Antibody Fv variants against a Herbaspirillum WGR domain-containing protein

The surface this antibody Fv covers on its target, a WGR domain-containing protein from Herbaspirillum, is built mostly from β-strands, with a few loop residues alongside. It offers a patch of aliphatic side chains together with polar and charged groups, many of them basic.

Target sequence: MKKIEFNGYLIVYLTDNLFGRWRGSFAVLKNRAEVSRGSLPLQARSAEDAESELLAAAKRCMAHPLAA

Starting Fv: VH: EVQLLESGGGLVQPGGSLRLSCAASGFTSYDDTMSWVRQAPGKGLEWVSSIFFFLGYIYYADSVKGRFTISRDNSKNTLYLQMNSLRAEDTAVYYCAREREDFYDDNPFSVVWGQGTTVTVSS VL: QAVLTQPASLSASPGASASLTCTLRSGINVGSYYIYWYQQKPGSPPQYLLRYKSDSNKQQGSGVPSRFSGSKDASANAGILLISGLQSEDEADYYCMIKHNNLRVFGGGTKLTVL

This is the structural model for those sequences.
Amino acid sequence: MKKIEFNGYLIVYLTDNLFGRWRGSFAVLKNRAEVSRGSLPLQARSAEDAESELLAAAKRCMAHPLAA
Amino acid sequence: EVQLLESGGGLVQPGGSLRLSCAASGFTSYDDTMSWVRQAPGKGLEWVSSIFFFLGYIYYADSVKGRFTISRDNSKNTLYLQMNSLRAEDTAVYYCAREREDFYDDNPFSVVWGQGTTVTVSS
Amino acid sequence: QAVLTQPASLSASPGASASLTCTLRSGINVGSYYIYWYQQKPGSPPQYLLRYKSDSNKQQGSGVPSRFSGSKDASANAGILLISGLQSEDEADYYCMIKHNNLRVFGGGTKLTVL
Repeated sequence: MKKIEFNGYLIVYLTDNLFGRWRGSFAVLKNRAEVSRGSLPLQARSAEDAESELLAAAKRCMAHPLAA
Repeated sequence: EVQLLESGGGLVQPGGSLRLSCAASGFTSYDDTMSWVRQAPGKGLEWVSSIFFFLGYIYYADSVKGRFTISRDNSKNTLYLQMNSLRAEDTAVYYCAREREDFYDDNPFSVVWGQGTTVTVSS
Repeated sequence: QAVLTQPASLSASPGASASLTCTLRSGINVGSYYIYWYQQKPGSPPQYLLRYKSDSNKQQGSGVPSRFSGSKDASANAGILLISGLQSEDEADYYCMIKHNNLRVFGGGTKLTVL
């Protein structure tokens, strides 16, 4: 499980490979409170690309929070 | 301080089943990972299974996949390990452990271990 | 090949230093991992000592004496636990651990004898 700071938010995230397919989950926190989260399949073919794809999705949720 | 107490160990025949419990005396947290780790007599530590409270992800060691199931009951603050199709090589002391990751730098990473419960698989 | 390899035993004198190694198998680079270290005394559960990834990414366990420290030997692909000023209570089994693909993997352990 990894973390990164972005624009005053903390993004906590995890990727794994299930049956040859990448997936990931994240939570976005502000002031120690969760403000959004998401789980999604990923199109990436490597662990590094999977993390980049997931973080891009997390940053989009900061501008447009997903419904539960 | 969180304290962990395992129970449910005992003597069981090969092919039998047993359910271990790990009771936590304090609150568990969103950022906790709970694990089962076993130690065969005179041997080293072997990770068995983990559940990530943050994401609900569950992982198993290859040696137990399909036979063991980790679960939790949030209302009882209790972690479980259901062990089916037990084999002689499952004989061990089973420890419960809580890892708490610090999302912020002001709470350091910590680990708490239980005292262990003994499982003996013998005919 | 085991993921983590530790020597089975090590002996050292009181007041000396002990250097315990944890070697990662070919194909996984020690530079990418936190190396977690645990101490276990007979009849007791393991206790967390420290984790080490780099000098800027390390953490000492609560109450763990500063004579315990972590490092790495990149040329050997190994994590190192250094125990300086050895005391008799340091006699124990020592385990390294890494988190690899979200799984916890322990080394086989080193029995440290203080003579």

HC and LC denote the binder's heavy and light chains, and numbering runs sequentially along each chain. At the start, HC F54, L55 and Y57 in CDR-H2 and HC F103 and Y104 in CDR-H3 cover target M1, L10, V12, L14 and A27, while LC N102 in CDR-L3 reaches the backbone of target T15. All structures and binding effects here are computed, and none has been tested by experiment. Each round makes one or more replacements in the baseline, the best design up to that point.

Round 1. HC Y30F, in CDR-H1, leaves predicted affinity about the same. The tyrosine only grazes target E34 and R37, whereas the phenylalanine rests against target L29, and HC Y59 picks up target L14. Trading the hydroxyl for this nonpolar contact brings no clear benefit, so the tyrosine stays.

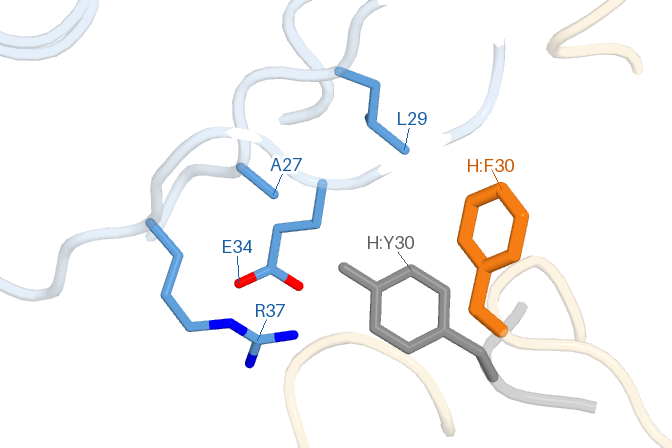
HC Y30F, with the old side chain in gray, the new one in orange, and target A27, L29, E34 and R37 in blue. The close-ups each come from a single predicted structure, whose polar contacts are dashed; only those that persist from model to model count as bonds in the text.

Round 2. With LC N102D, predicted affinity decreases. The asparagine lies against target L14 and hydrogen-bonds to the backbone of T15, but the aspartate variant cannot be placed reliably. One plausible reading is that the site needs the amide's hydrogen-bond donor, which a carboxylate lacks. The baseline is unchanged.

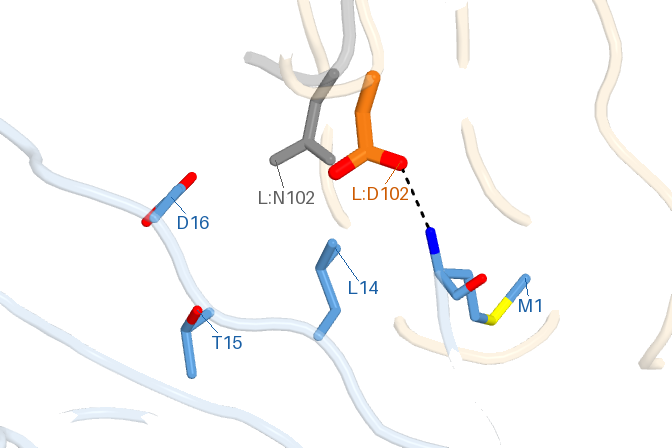
LC N102D beside target M1, L14, T15 and D16.

Round 3. HC L55F, in CDR-H2, increases predicted affinity. Leucine touches target L14 and S25, and the phenylalanine keeps both while extending to M1, V12, Y13 and F26. The broad ring may fit this stretch of strands better than a branched side chain, though added contact alone does not establish the cause. This variant becomes the baseline.

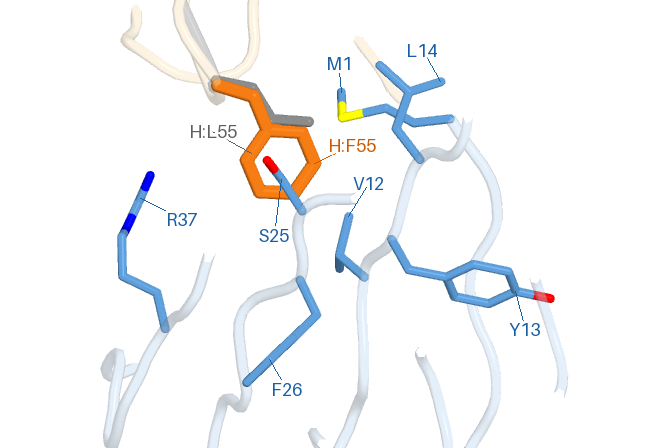
HC L55F among target M1, V12, Y13, L14, S25 and F26.

Round 4. At the same position, HC F55N makes little difference to predicted affinity. Asparagine retains only target S25, and HC Y57 loses a hydrogen bond to that serine. Meanwhile HC F54 spreads onto target Y13 and S25, and HC Y30 meets target L29. Neighbors apparently can compensate for the missing ring, so size is not the whole story here. The baseline keeps phenylalanine.

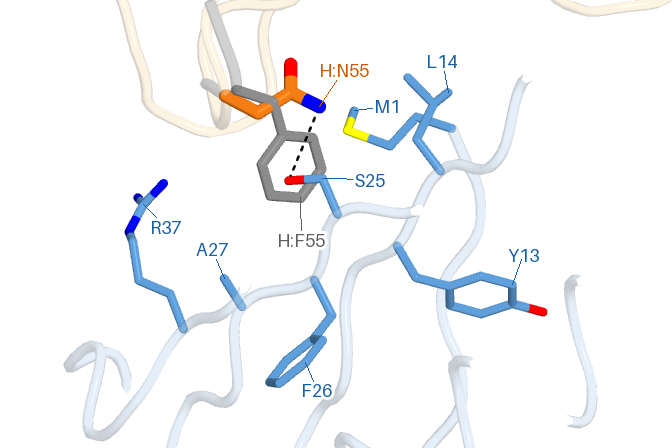
HC F55N with target M1, Y13, L14, S25 and F26.

Round 5. The CDR-H2 replacement HC F52I produces a large increase in predicted affinity. Both side chains contact target L14, so the contacts do not explain the gain. Perhaps the smaller, β-branched isoleucine lets the surrounding aromatic residues settle more comfortably. It is carried forward.

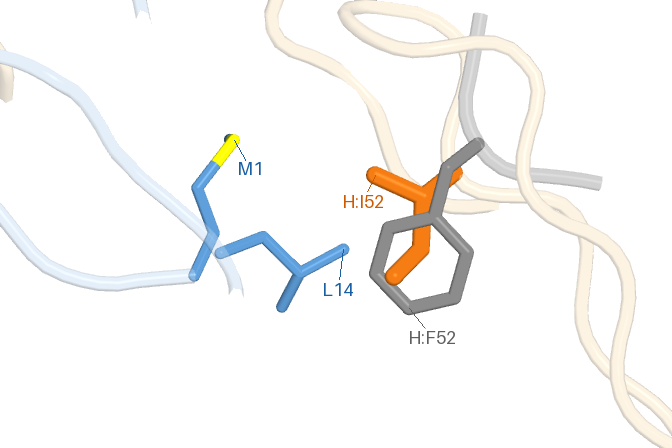
HC F52I next to target M1 and L14.

Round 6. When HC F54W, Y59R and Y104E are made together, predicted affinity decreases sharply. In the baseline, HC F54 covers target M1, V12, A27 and R37, HC Y59 hydrogen-bonds to target D16, and HC Y104 lies on target L10 and R32. The variant has no trustworthy docked structure. Crowding by tryptophan or the exchange of rings for charges could be responsible, but the effects cannot be separated. All three are dropped.

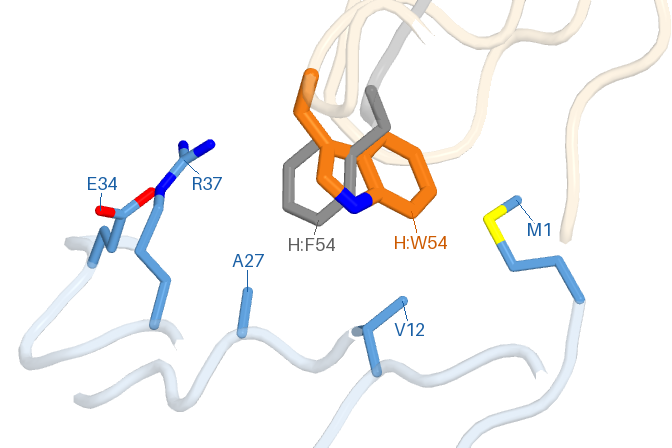
HC F54W with target M1, V12, A27, E34 and R37.

Round 7. LC K99I, in CDR-L3, holds predicted affinity roughly level and is not kept. Neither residue makes a lasting contact with the target. Elsewhere, the salt bridge to target K3 passes from HC D102 to HC D105, HC F103 and Y104 gain hydrogen bonds to target K3 and R32 respectively, and HC E101 leaves target M1. LC N102 also slips off target L14. These gains and losses seem to cancel.

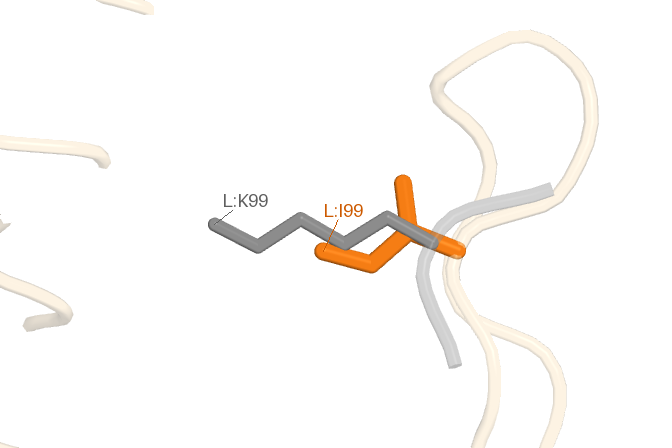
LC K99I, with no target residue near enough to draw.

Round 8. After LC N57I, in CDR-L2, predicted affinity is essentially unchanged. The position has no stable contact with the target as either residue, so the added hydrophobic surface presumably finds no partner. The baseline stands.

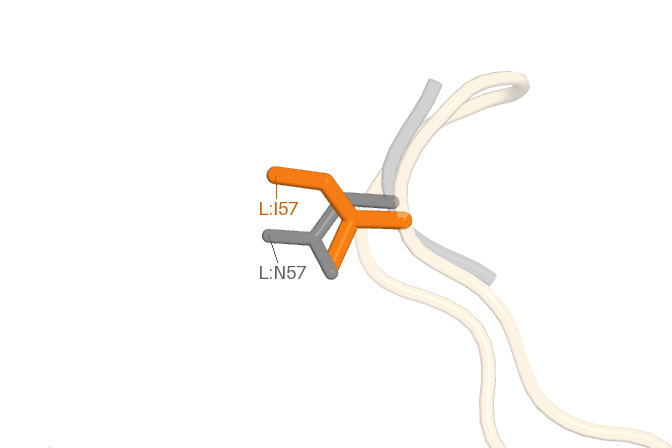
LC N57I, with no target residue in range.

Round 9. HC F54D, in CDR-H2, greatly decreases predicted affinity. Aspartate forms a salt bridge with target R37 but gives up the ring's packing against M1, V12, A27 and R37, along with the backbone hydrogen bond to R37. HC F55 also loses target V12, and the CDR-H3 contacts shift as in round 7. An ion pair appears to be poor compensation for uncovering this hydrophobic patch, and phenylalanine is retained.

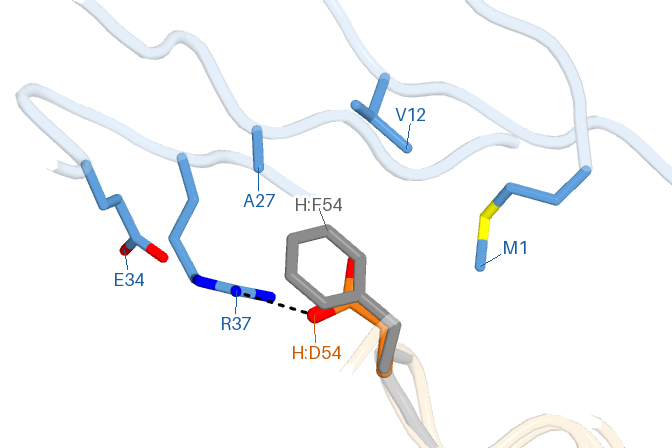
HC F54D facing target M1, V12, A27, E34 and R37.

Round 10. Combining HC I52L, HC Y104W and LC N102F decreases predicted affinity. HC L52 contacts target M1 in place of L14, and HC W104 adds target L29 to L10 and R32. LC F102 lies across target L14, T15 and D16 but lacks the hydrogen bond to T15. HC Y59 loses its packing against target D16, and much of the CDR-H3 shift recurs. The missing hydrogen bond would agree with round 2, although no single replacement can be blamed. The set is discarded.

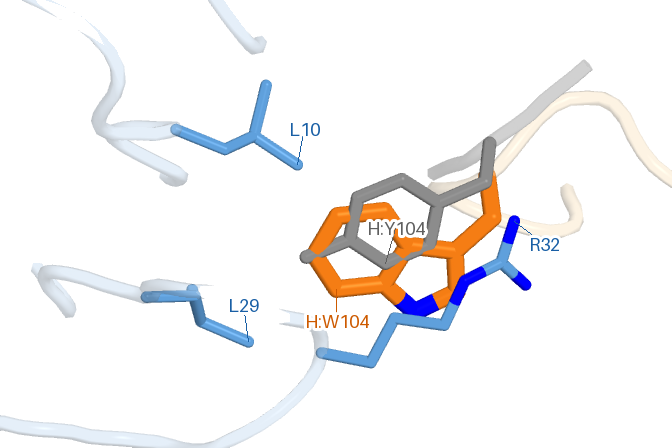
HC Y104W beside target L10, L29 and R32.

Round 11. For HC F103Y, in CDR-H3, the result is a decrease in predicted affinity. The ring still covers target M1 and V12, and now adds packing and a backbone hydrogen bond to K3, accompanied by the rest of the CDR-H3 shift. These contacts show no obvious penalty, but a hydroxyl may be costly to desolvate beside nonpolar side chains. Phenylalanine stays.

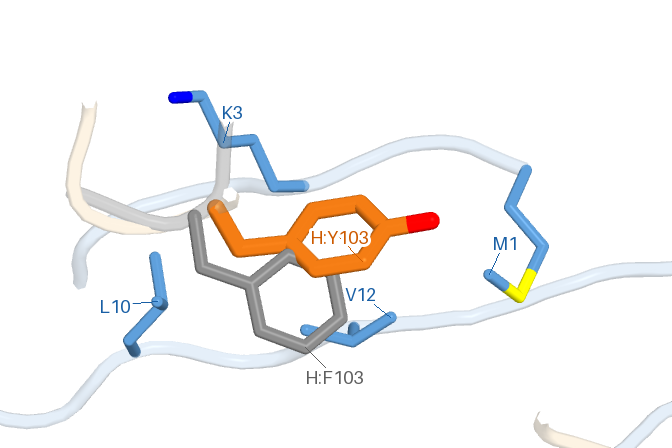
HC F103Y with target M1, K3, L10 and V12.

Round 12. HC D31T, in CDR-H1, has no appreciable effect on predicted affinity and is set aside. Neither side chain engages the target consistently. The same CDR-H3 shift appears again, and since it accompanies both neutral and unfavorable replacements, it is a poor guide to the outcome.

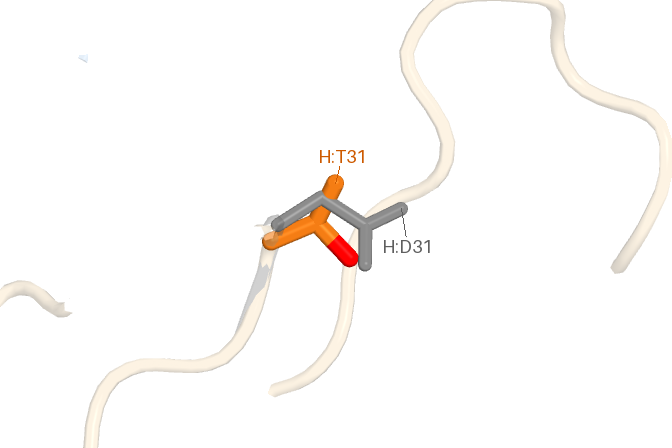
HC D31T, with no target residue close enough to show.

Round 13. With HC Y30S in CDR-H1, HC P108N in CDR-H3 and LC R104W in CDR-L3, predicted affinity increases. None of these positions holds a persistent target contact before or after. However, HC F55 gains target A27, HC D102 switches from target K3 to a salt bridge with R32, and the HC F103 backbone bonds to target K3, while HC E101 leaves target M1. The benefit is probably indirect, perhaps through loop shape, and cannot be assigned to one replacement. All three enter the baseline.

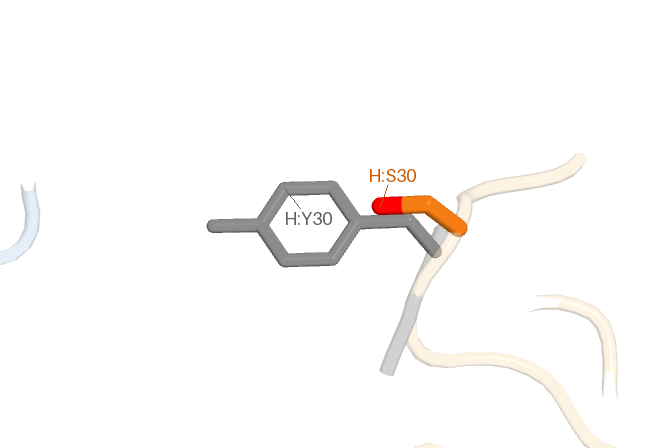
HC Y30S, with no target residue within drawing distance.

Round 14. HC Y59F, in CDR-H2, leaves predicted affinity about where it was. The ring still rests on target D16 but can no longer hydrogen-bond to it. That bond seems to contribute little, possibly because water serves the aspartate equally well. The baseline keeps tyrosine.

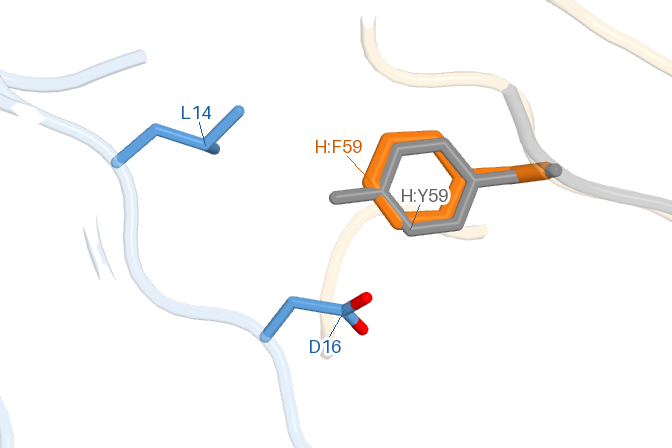
HC Y59F near target L14 and D16.

Round 15. In the same loop, HC Y57R gives much the same predicted affinity. Tyrosine contacts target L14, D16, R23 and S25, hydrogen-bonding to both the backbone and side chain of S25. Arginine keeps target L14 and a bond to S25 and forms a salt bridge with D16, but brings its charge close to R23. The attraction plausibly offsets the repulsion and lost packing. The replacement is not adopted.

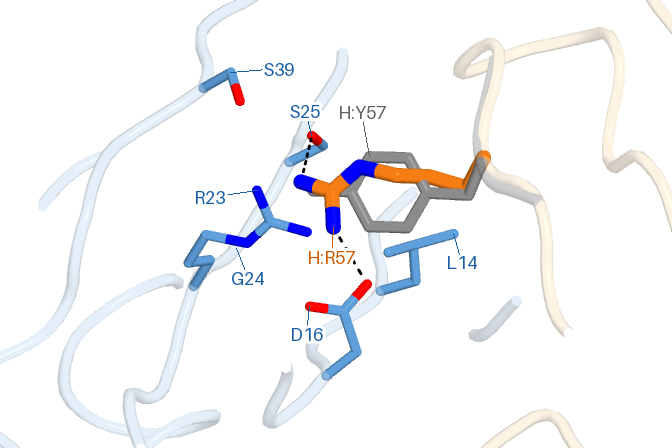
HC Y57R among target L14, D16, R23 and S25.

Round 16. Together, HC F55N, Y59I and D102N cause a steep decrease in predicted affinity. They remove the broadly packed ring of HC F55, the tyrosine that meets target D16, and the charge that pairs with target R32. No dependable binding geometry emerges, so the new contacts are unknown. HC F55N alone is tolerated in the earlier baseline of round 4, which suggests that the other replacements, the accumulated losses or the changed background matter. None is kept.

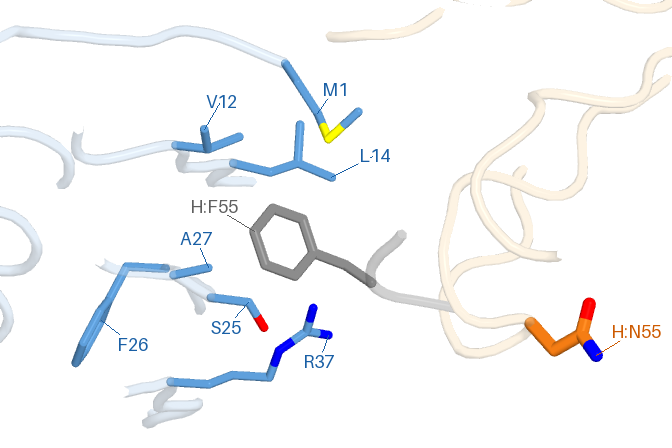
HC F55N, with the variant superposed on the baseline's pose, beside target M1, V12, L14, S25, F26, A27 and R37.

The best design is the baseline from round 13, which carries HC Y30S, F52I, L55F and P108N with LC R104W. Its predicted affinity is far above that of the starting Fv, and its interface is modeled with confidence.

Final Fv: VH: EVQLLESGGGLVQPGGSLRLSCAASGFTSSDDTMSWVRQAPGKGLEWVSSIIFFFGYIYYADSVKGRFTISRDNSKNTLYLQMNSLRAEDTAVYYCAREREDFYDDNNFSVVWGQGTTVTVSS VL: QAVLTQPASLSASPGASASLTCTLRSGINVGSYYIYWYQQKPGSPPQYLLRYKSDSNKQQGSGVPSRFSGSKDASANAGILLISGLQSEDEADYYCMIKHNNLWVFGGGTKLTVL

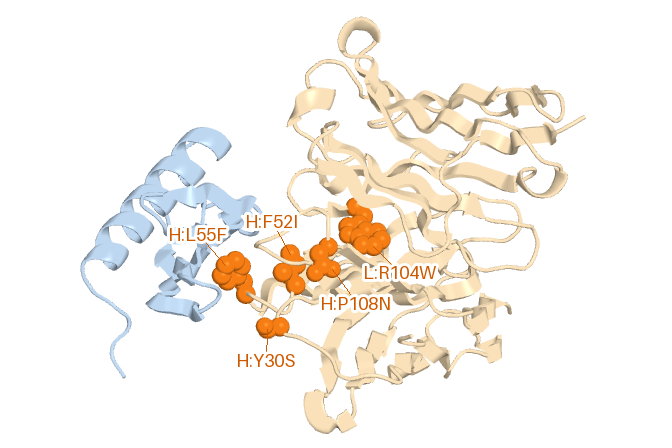
The whole final complex, with the target in pale blue, the binder in pale orange and side chains that differ from the start as orange spheres.

The predictions favor a binder that covers the target's hydrophobic patch with CDR-H2 and CDR-H3. Phenylalanine is preferred at HC 54 and HC 103, over target M1 and V12. At HC 52, isoleucine does far better than phenylalanine, while at HC 55 phenylalanine improves on leucine, although asparagine can match it in one background. HC Y104 covers target L10, L29 and R32, but is never varied alone.

Around that patch, the models favor a neutral amide at LC 102 for the backbone of target T15, and accept tyrosine or arginine at HC 57 and tyrosine or phenylalanine at HC 59. Acidic CDR-H3 residues pair with target K3 and R32 in more than one arrangement, and loop positions outside the contact surface can help as a group. The replacements to avoid are aspartate at HC 54 or LC 102, tyrosine at HC 103, and combinations that strip several aromatic rings from the interface at once.